Client: The target is poly(3-hydroxybutyrate) depolymerase from Gammaproteobacteria, possibly just one domain of it.

Target sequence: MSRIQIHRAHAMDHEHALRVADELAREMTAHYDFEWHWEGERLKLRRTGLKGEVAVNPQDIGVDLELGMMLRPFKGRIEQEVVRQLEAILKRHS

Starting nanobody: QVQLQESGGGLVQAGGSLRLSCAASGNTSSILAMGWYRQAPGKEREFVAAINRHGHTAYADSVKGRFTISRDNAKNTVYLQMNSLKPEDTAVYYCASDVSPYWGQGTQVTVSS

The two are predicted to dock like this:
Amino acid sequence: MSRIQIHRAHAMDHEHALRVADELAREMTAHYDFEWHWEGERLKLRRTGLKGEVAVNPQDIGVDLELGMMLRPFKGRIEQEVVRQLEAILKRHS
Amino acid sequence: QVQLQESGGGLVQAGGSLRLSCAASGNTSSILAMGWYRQAPGKEREFVAAINRHGHTAYADSVKGRFTISRDNAKNTVYLQMNSLKPEDTAVYYCASDVSPYWGQGTQVTVSS
Repeated sequence: MSRIQIHRAHAMDHEHALRVADELAREMTAHYDFEWHWEGERLKLRRTGLKGEVAVNPQDIGVDLELGMMLRPFKGRIEQEVVRQLEAILKRHS
Repeated sequence: QVQLQESGGGLVQAGGSLRLSCAASGNTSSILAMGWYRQAPGKEREFVAAINRHGHTAYADSVKGRFTISRDNAKNTVYLQMNSLKPEDTAVYYCASDVSPYWGQGTQVTVSS
């Protein structure tokens, strides 16, 4: 119930999809002040009250966020913003 | 770390008002959201209200229209204005944040009928 799961298809090659994930992480950091690093083809996101990952797959990009107690009331707003950012980034790269 | 200090609790008659304050100190720049939980005797702690750094607010259904959360960014302080108080609002009110330690020590609110 405290999780946000988003998937969006892409037709990019692997290197391009990695740049999209990287760009998404930078946009999300502007709002949430988290640390991030790559673990293989997954970009891990961490901070107090929020953690998650961005998975770069051959045919889609997945975002999975787990919200702590103080961010749960804002789940809908956070989800809407992540969807907006991911869709905008993908459109710029397609 | 962040330290949270509540104030403003007390005894009030039903229909009355109180204003709670929670001042945050320490590494406050990391706080994304602050708010209030409450715990009545024999019950679990329940959500009351929250405000995020962008000014968005959220409320439990039981307090909507009666309680208002606000913040003073310059003072790193959030306020809970509680109007039209009912006996069922009687509880210890805890300030909460998303940065550890997550809770203040609590302030008692007692609403007499």

Consultant: All the structures and binding outcomes here are computer predictions, not measurements.

Client: Numbering each chain sequentially, the first trial makes S30T in the nanobody's CDR1 and S97K in CDR3. What happens?

Consultant: Predicted affinity falls. Thr30 keeps the backbone hydrogen bond to the target's Arg47, and Lys97, like the serine before it, only grazes the target. Despite gains elsewhere, the binder's Asp98 and Tyr102 lose packing against target Met70, Thr48 and Met69. The lysine may disturb CDR3, but neither mutation is isolated.

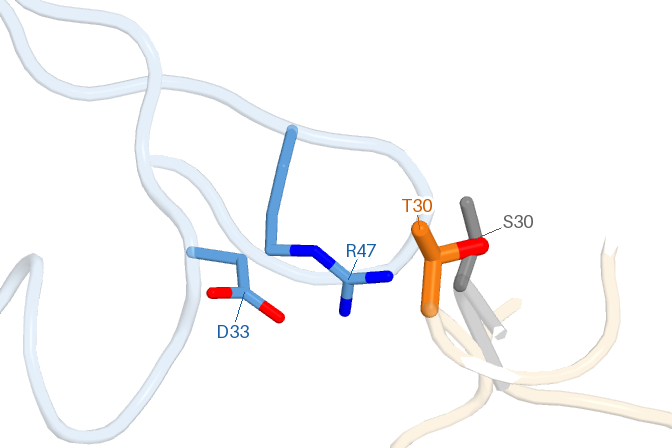
S30T near target Asp33 and Arg47, with the old side chain gray, the new one orange and target residues blue. Only one of the repeated predictions is pictured each time, with dashes for its possible hydrogen bonds; the discussion ignores those that don't recur across predictions.

Client: What about A33W in CDR1 with S100H in CDR3?

Consultant: Computed binding goes down sharply, and the complex has no reliable pose. The binder's Ala33 rests against target Met70, while Ser100 just brushes target Thr48. Tryptophan may be too large for the alanine's space, though the histidine could contribute.

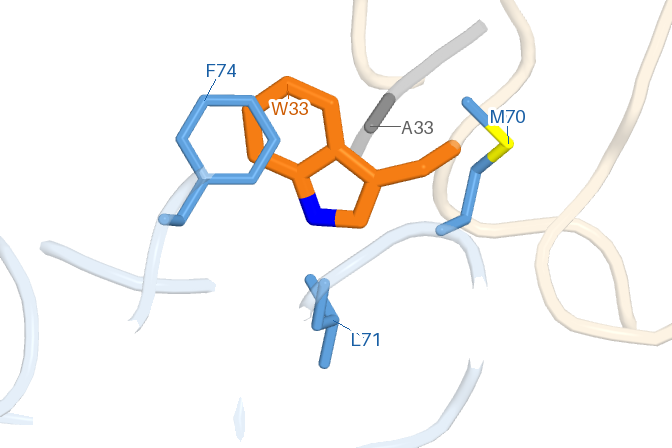
A33W with target Met70, Leu71 and Phe74.

Client: And A50W with A58M, both in CDR2?

Consultant: The pair is predicted to impair binding severely. Ala50 sits against the target's Phe74, and Ala58 lies at the edge of target Pro73 and Phe74. With both enlarged, no dependable binding arrangement emerges, perhaps because that ring is left too little room.

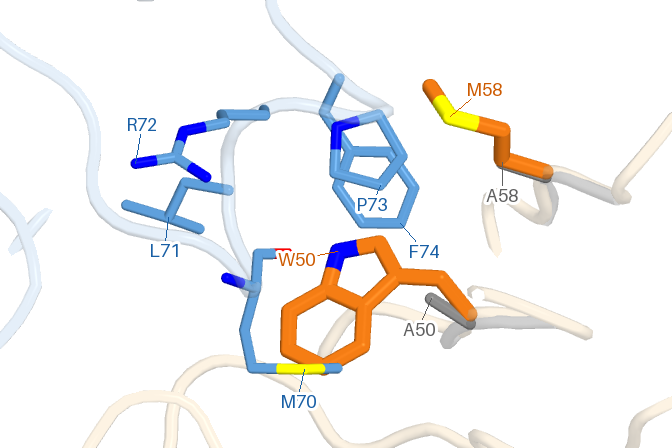
A50W and A58M, laid onto the earlier design's pose, with target Met70, Leu71, Pro73 and Phe74.

Client: How does G35Y in CDR1 fare alongside N52G in CDR2?

Consultant: It is predicted to bind far more weakly, with its placement uncertain. Tyrosine adds a ring where Gly35 skims target Met70, and glycine removes the side chain that meets target Phe74. Crowding, lost packing or both could be responsible.

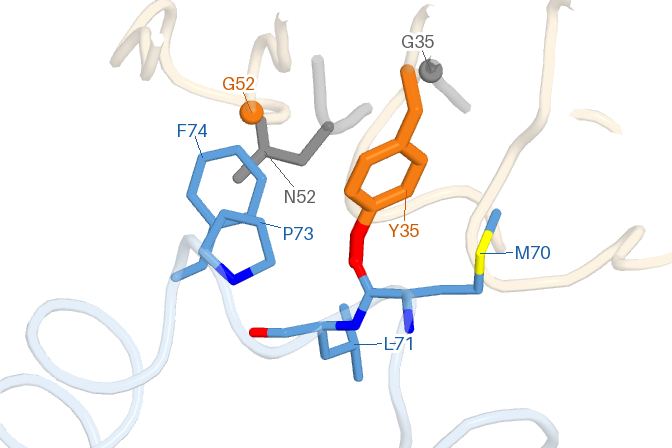
G35Y and N52G with target Met70, Leu71, Pro73 and Phe74.

Client: What does N52T do alone?

Consultant: Predicted affinity rises, making this the incumbent, the best design so far. Threonine still contacts target Phe74, and its methyl group may suit the ring better than asparagine's polar amide. The binder's Arg53 also gains a salt bridge to target Asp33, while its Leu32 moves from target Tyr32 and Leu71 to Phe34.

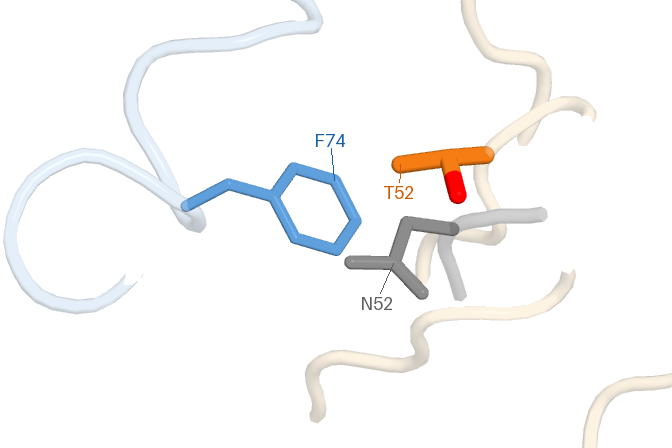
N52T beside target Phe74.

Client: With Thr52 carried forward, what about G35T plus Y102F in CDR3?

Consultant: Computed binding drops steeply, and no trustworthy pose remains. Threonine puts a branched side chain where glycine lies near target Met70, and phenylalanine removes the hydroxyl from a ring that leans on target Thr48. Crowding at 35 is plausible, but this trial cannot separate the two.

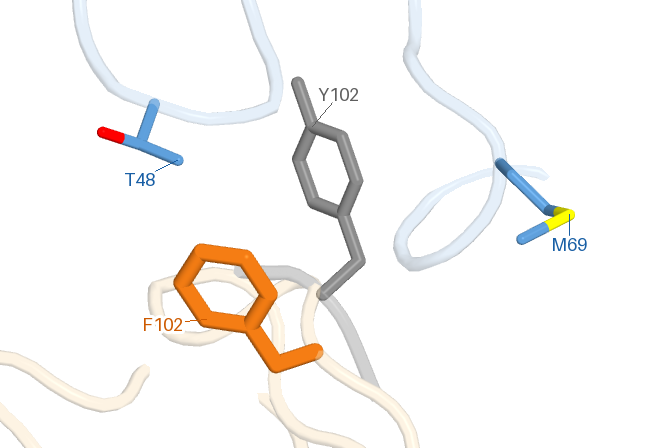
Y102F with target Thr48 and Met69.

Client: And H56Y in CDR2?

Consultant: Predicted affinity is essentially unchanged, so the incumbent stays. Histidine and tyrosine both lie against the target's Tyr32, Phe74 and Arg77, suggesting that either flat ring can cover this patch.

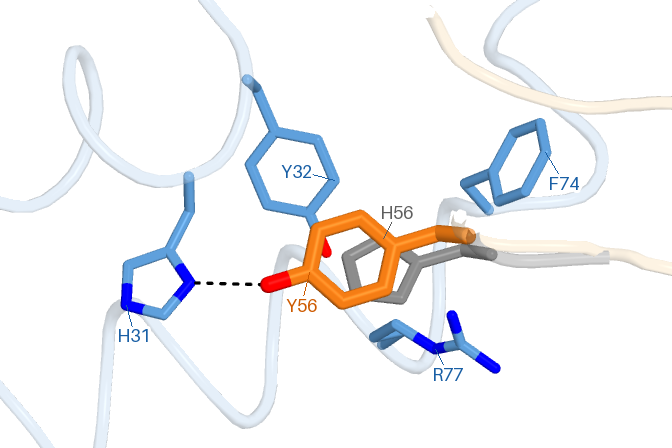
H56Y with target His31, Tyr32, Phe74 and Arg77.

Client: Suppose H56Y comes together with T52L?

Consultant: That design is predicted to bind more tightly, and both mutations carry forward. Leu52 offers target Phe74 a larger hydrophobic surface, while Tyr56 keeps target Phe74 and Arg77 but leaves Tyr32. The binder's Leu32 returns to target Tyr32 and Leu71. Since H56Y alone makes little difference, leucine probably drives the gain, though the two may cooperate.

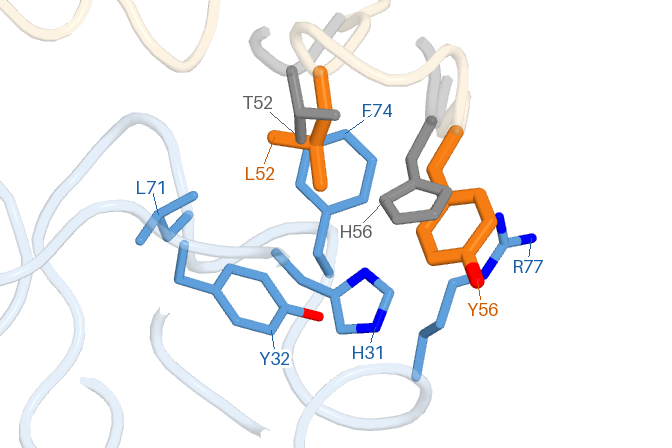
H56Y and T52L with target His31, Tyr32, Leu71, Phe74 and Arg77.

Client: What comes of L52E with T57Y, also in CDR2?

Consultant: Computed binding goes down. Glu52 still reaches target Phe74, but a carboxylate is probably a poor replacement for leucine against a nonpolar ring. Position 57 stays peripheral, and the binder's His54 and Ala58 lose contact with target His31 and Pro73, respectively.

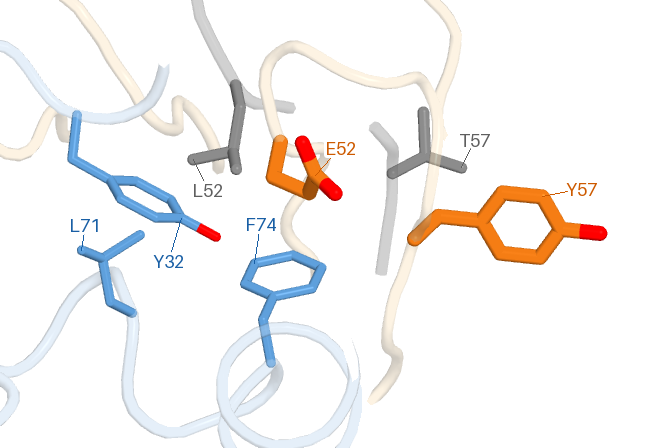
L52E and T57Y with target Tyr32, Leu71 and Phe74.

Client: How about D98G in CDR3?

Consultant: This mutation is predicted to impair binding. Asp98 forms a salt bridge with target Arg47 and nestles against target Met70; glycine gives up the bridge and most of that packing. New contacts with target Tyr32 and Met69 apparently cannot compensate, so the charge pair likely matters.

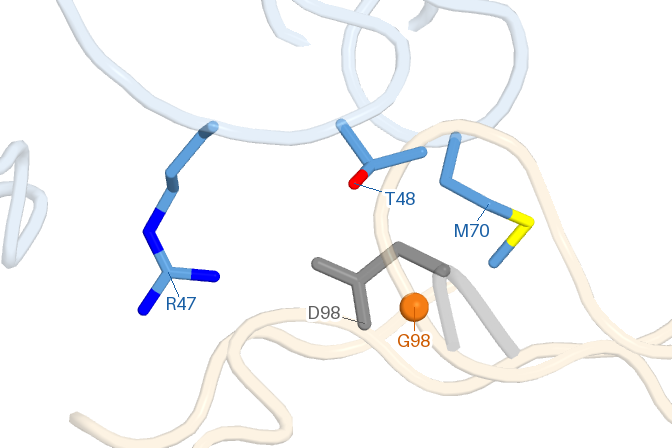
D98G with target Arg47, Thr48 and Met70.

Client: And Y102F by itself?

Consultant: Computed binding holds about level, and the incumbent keeps Tyr102. Either ring only grazes target Met69, and a new hydrogen bond from the binder's Tyr56 to target Glu81 brings no evident benefit. That casts suspicion on G35T in the earlier pairing, although the background differs.

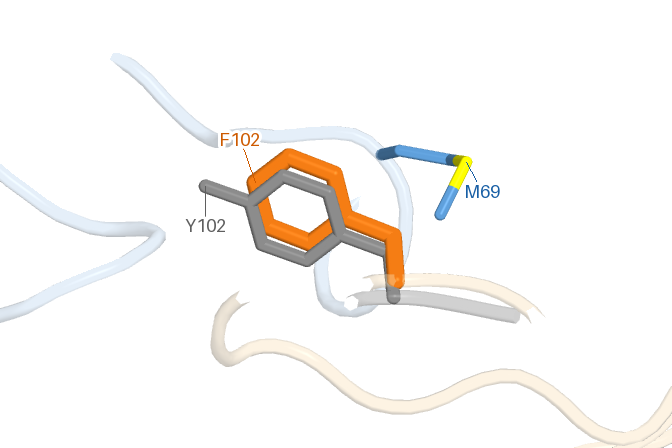
Y102F near target Met69.

Client: What happens with S30R and A33V in CDR1?

Consultant: The pair is predicted to improve binding and becomes the incumbent. Arg30 keeps the backbone hydrogen bond to target Arg47. Val33 retains alanine's contact with target Met70 and also reaches Phe74. A modest hydrophobic enlargement filling that gap is an attractive explanation, but arginine's share is unknown.

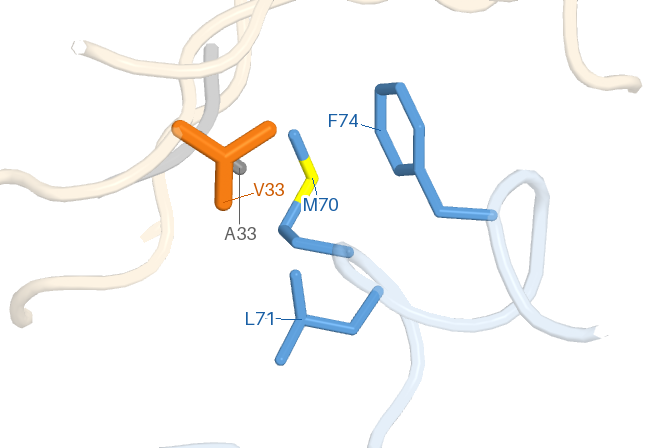
A33V with target Met70, Leu71 and Phe74.

Client: From there, L32A in CDR1 with R53G in CDR2?

Consultant: Predicted affinity falls a long way. The binder's Leu32 lies against target Tyr32, Arg47 and Leu71, whereas alanine scarcely reaches Arg47. Gly53 forfeits the salt bridge to target Asp33. Removing arginine's positive charge from near target Arg47 does not appear to offset these losses.

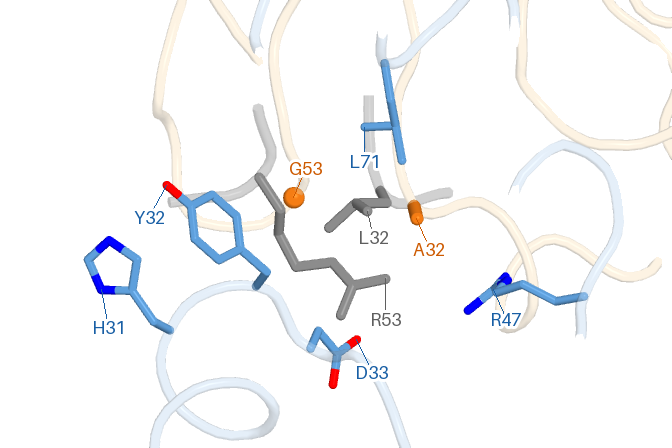
L32A and R53G with target His31, Tyr32, Asp33, Arg47 and Leu71.

Client: What about L32Y with Y102S?

Consultant: This variant is predicted to bind more weakly. The new tyrosine keeps leucine's partners, adds target Phe34 and hydrogen-bonds to the backbone of target Tyr32. However, Ser102 has no stable contact, Arg30 loses its bond to target Arg47, and Val33 shifts from target Phe74 to Leu71. The bigger ring may gain contacts by displacing its neighbors.

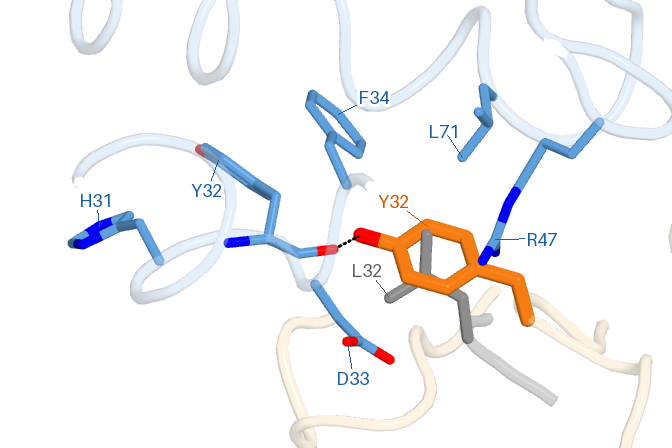
L32Y with target His31, Tyr32, Asp33, Phe34, Arg47 and Leu71.

Client: And L52F with Y102L?

Consultant: Computed binding goes down heavily. Phe52 extends beyond target Phe74 to Tyr32 and Leu71, while the binder's Leu32 loses that same Leu71, so they may compete for space. Leu102 gives up tyrosine's light touch on target Thr48. These contacts alone hardly explain so large a drop.

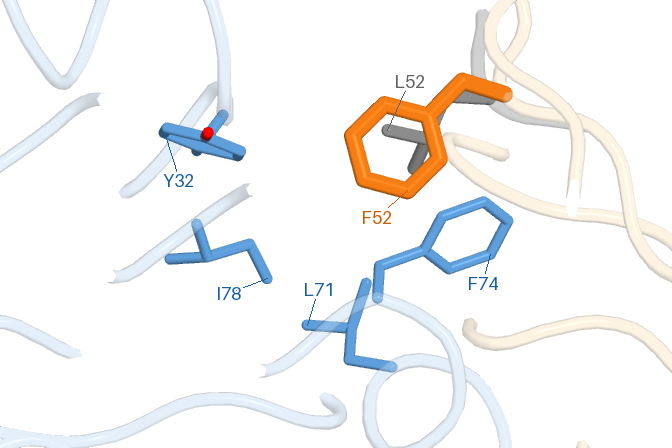
L52F with target Tyr32, Leu71, Phe74 and Ile78.

Client: How do R53K and D98S fare together?

Consultant: They are predicted to impair binding greatly. Lys53 preserves the salt bridge to target Asp33 but not arginine's packing there. Ser98 still meets target Met70 but cannot form a charge pair with target Arg47. As with D98G, that missing bridge is a likely cost, and lysine may add to it.

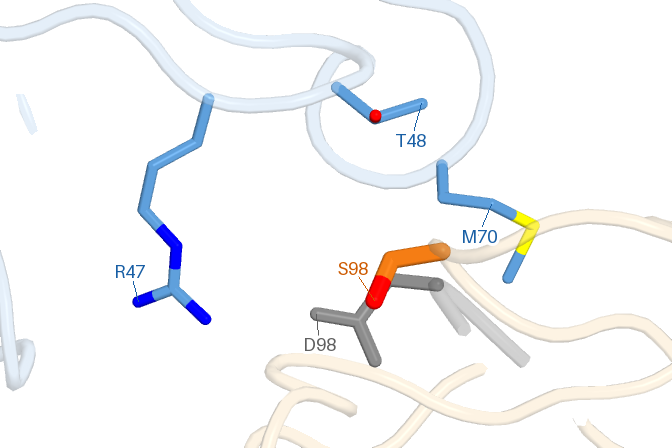
D98S with target Arg47, Thr48 and Met70.

Client: What does G35L do?

Consultant: Predicted affinity falls, even though leucine presses on target Met70, which glycine only skims, and the binder's Trp103 gains that contact too. The contacts do not explain the loss. Tyrosine and threonine here also appear in weaker variants, so this position may tolerate little bulk.

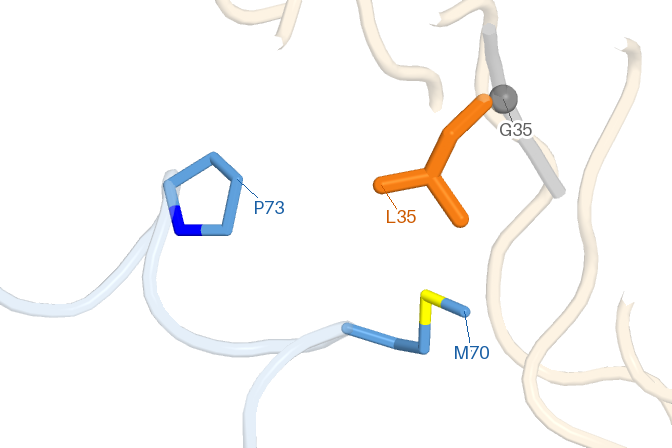
G35L with target Met70 and Pro73.

Client: And V33L with A96F in CDR3?

Consultant: The design is predicted to bind much more weakly. Leu33 keeps target Met70 but trades Phe74 for Leu71, and Phe96 meets Met70 as alanine does. The binder's Arg30, Tyr37 and Asp98 each lose a contact, suggesting that extra bulk around the methionine unsettles the interface.

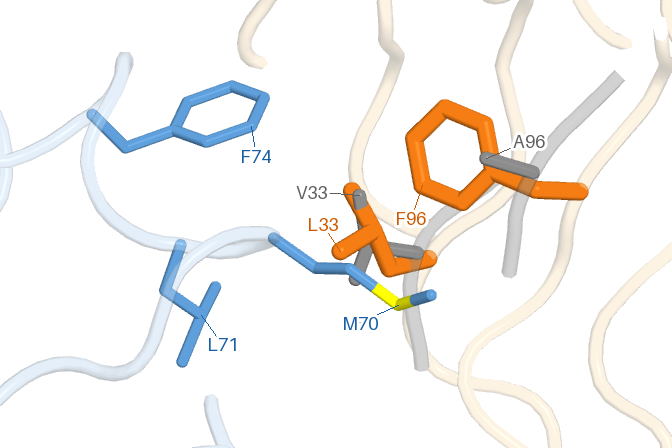
V33L and A96F with target Met70, Leu71 and Phe74.

Client: Which design is best overall?

Consultant: The incumbent, carrying S30R, A33V, N52L (by way of threonine) and H56Y. It is predicted to bind far more tightly than the starting nanobody, with a confidently modelled interface.

Its sequence is: QVQLQESGGGLVQAGGSLRLSCAASGNTSRILVMGWYRQAPGKEREFVAAILRHGYTAYADSVKGRFTISRDNAKNTVYLQMNSLKPEDTAVYYCASDVSPYWGQGTQVTVSS

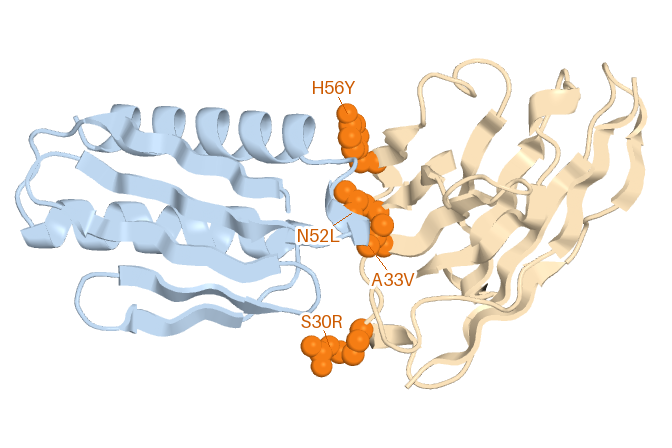
The whole final complex, with the target pale blue, the binder pale orange and side chains that differ from the start as orange spheres.

Client: So what does this target want from a binder?

Consultant: The predictions favor closely fitted hydrophobic cover for the target's Met69, Met70, Pro73 and Phe74. On the binder, that means valine at 33, leucine at 52, small residues at 35, 50, 58 and 96, and a ring at 56, supported by framework Tyr37, Phe47 and Trp103. They also favor leucine at 32 against target Tyr32, Arg47 and Leu71, with Asp98 paired to target Arg47 and Arg53 to target Asp33. Position 30 bonds through its backbone, so its side-chain preference is less clear.

They disfavor bulk crowded around target Met70 and Phe74, losing the aspartate at 98, and probably an acid or large ring at 52. Many of these preferences rest on paired mutations and remain tentative, but added contacts alone do not ensure tighter predicted binding.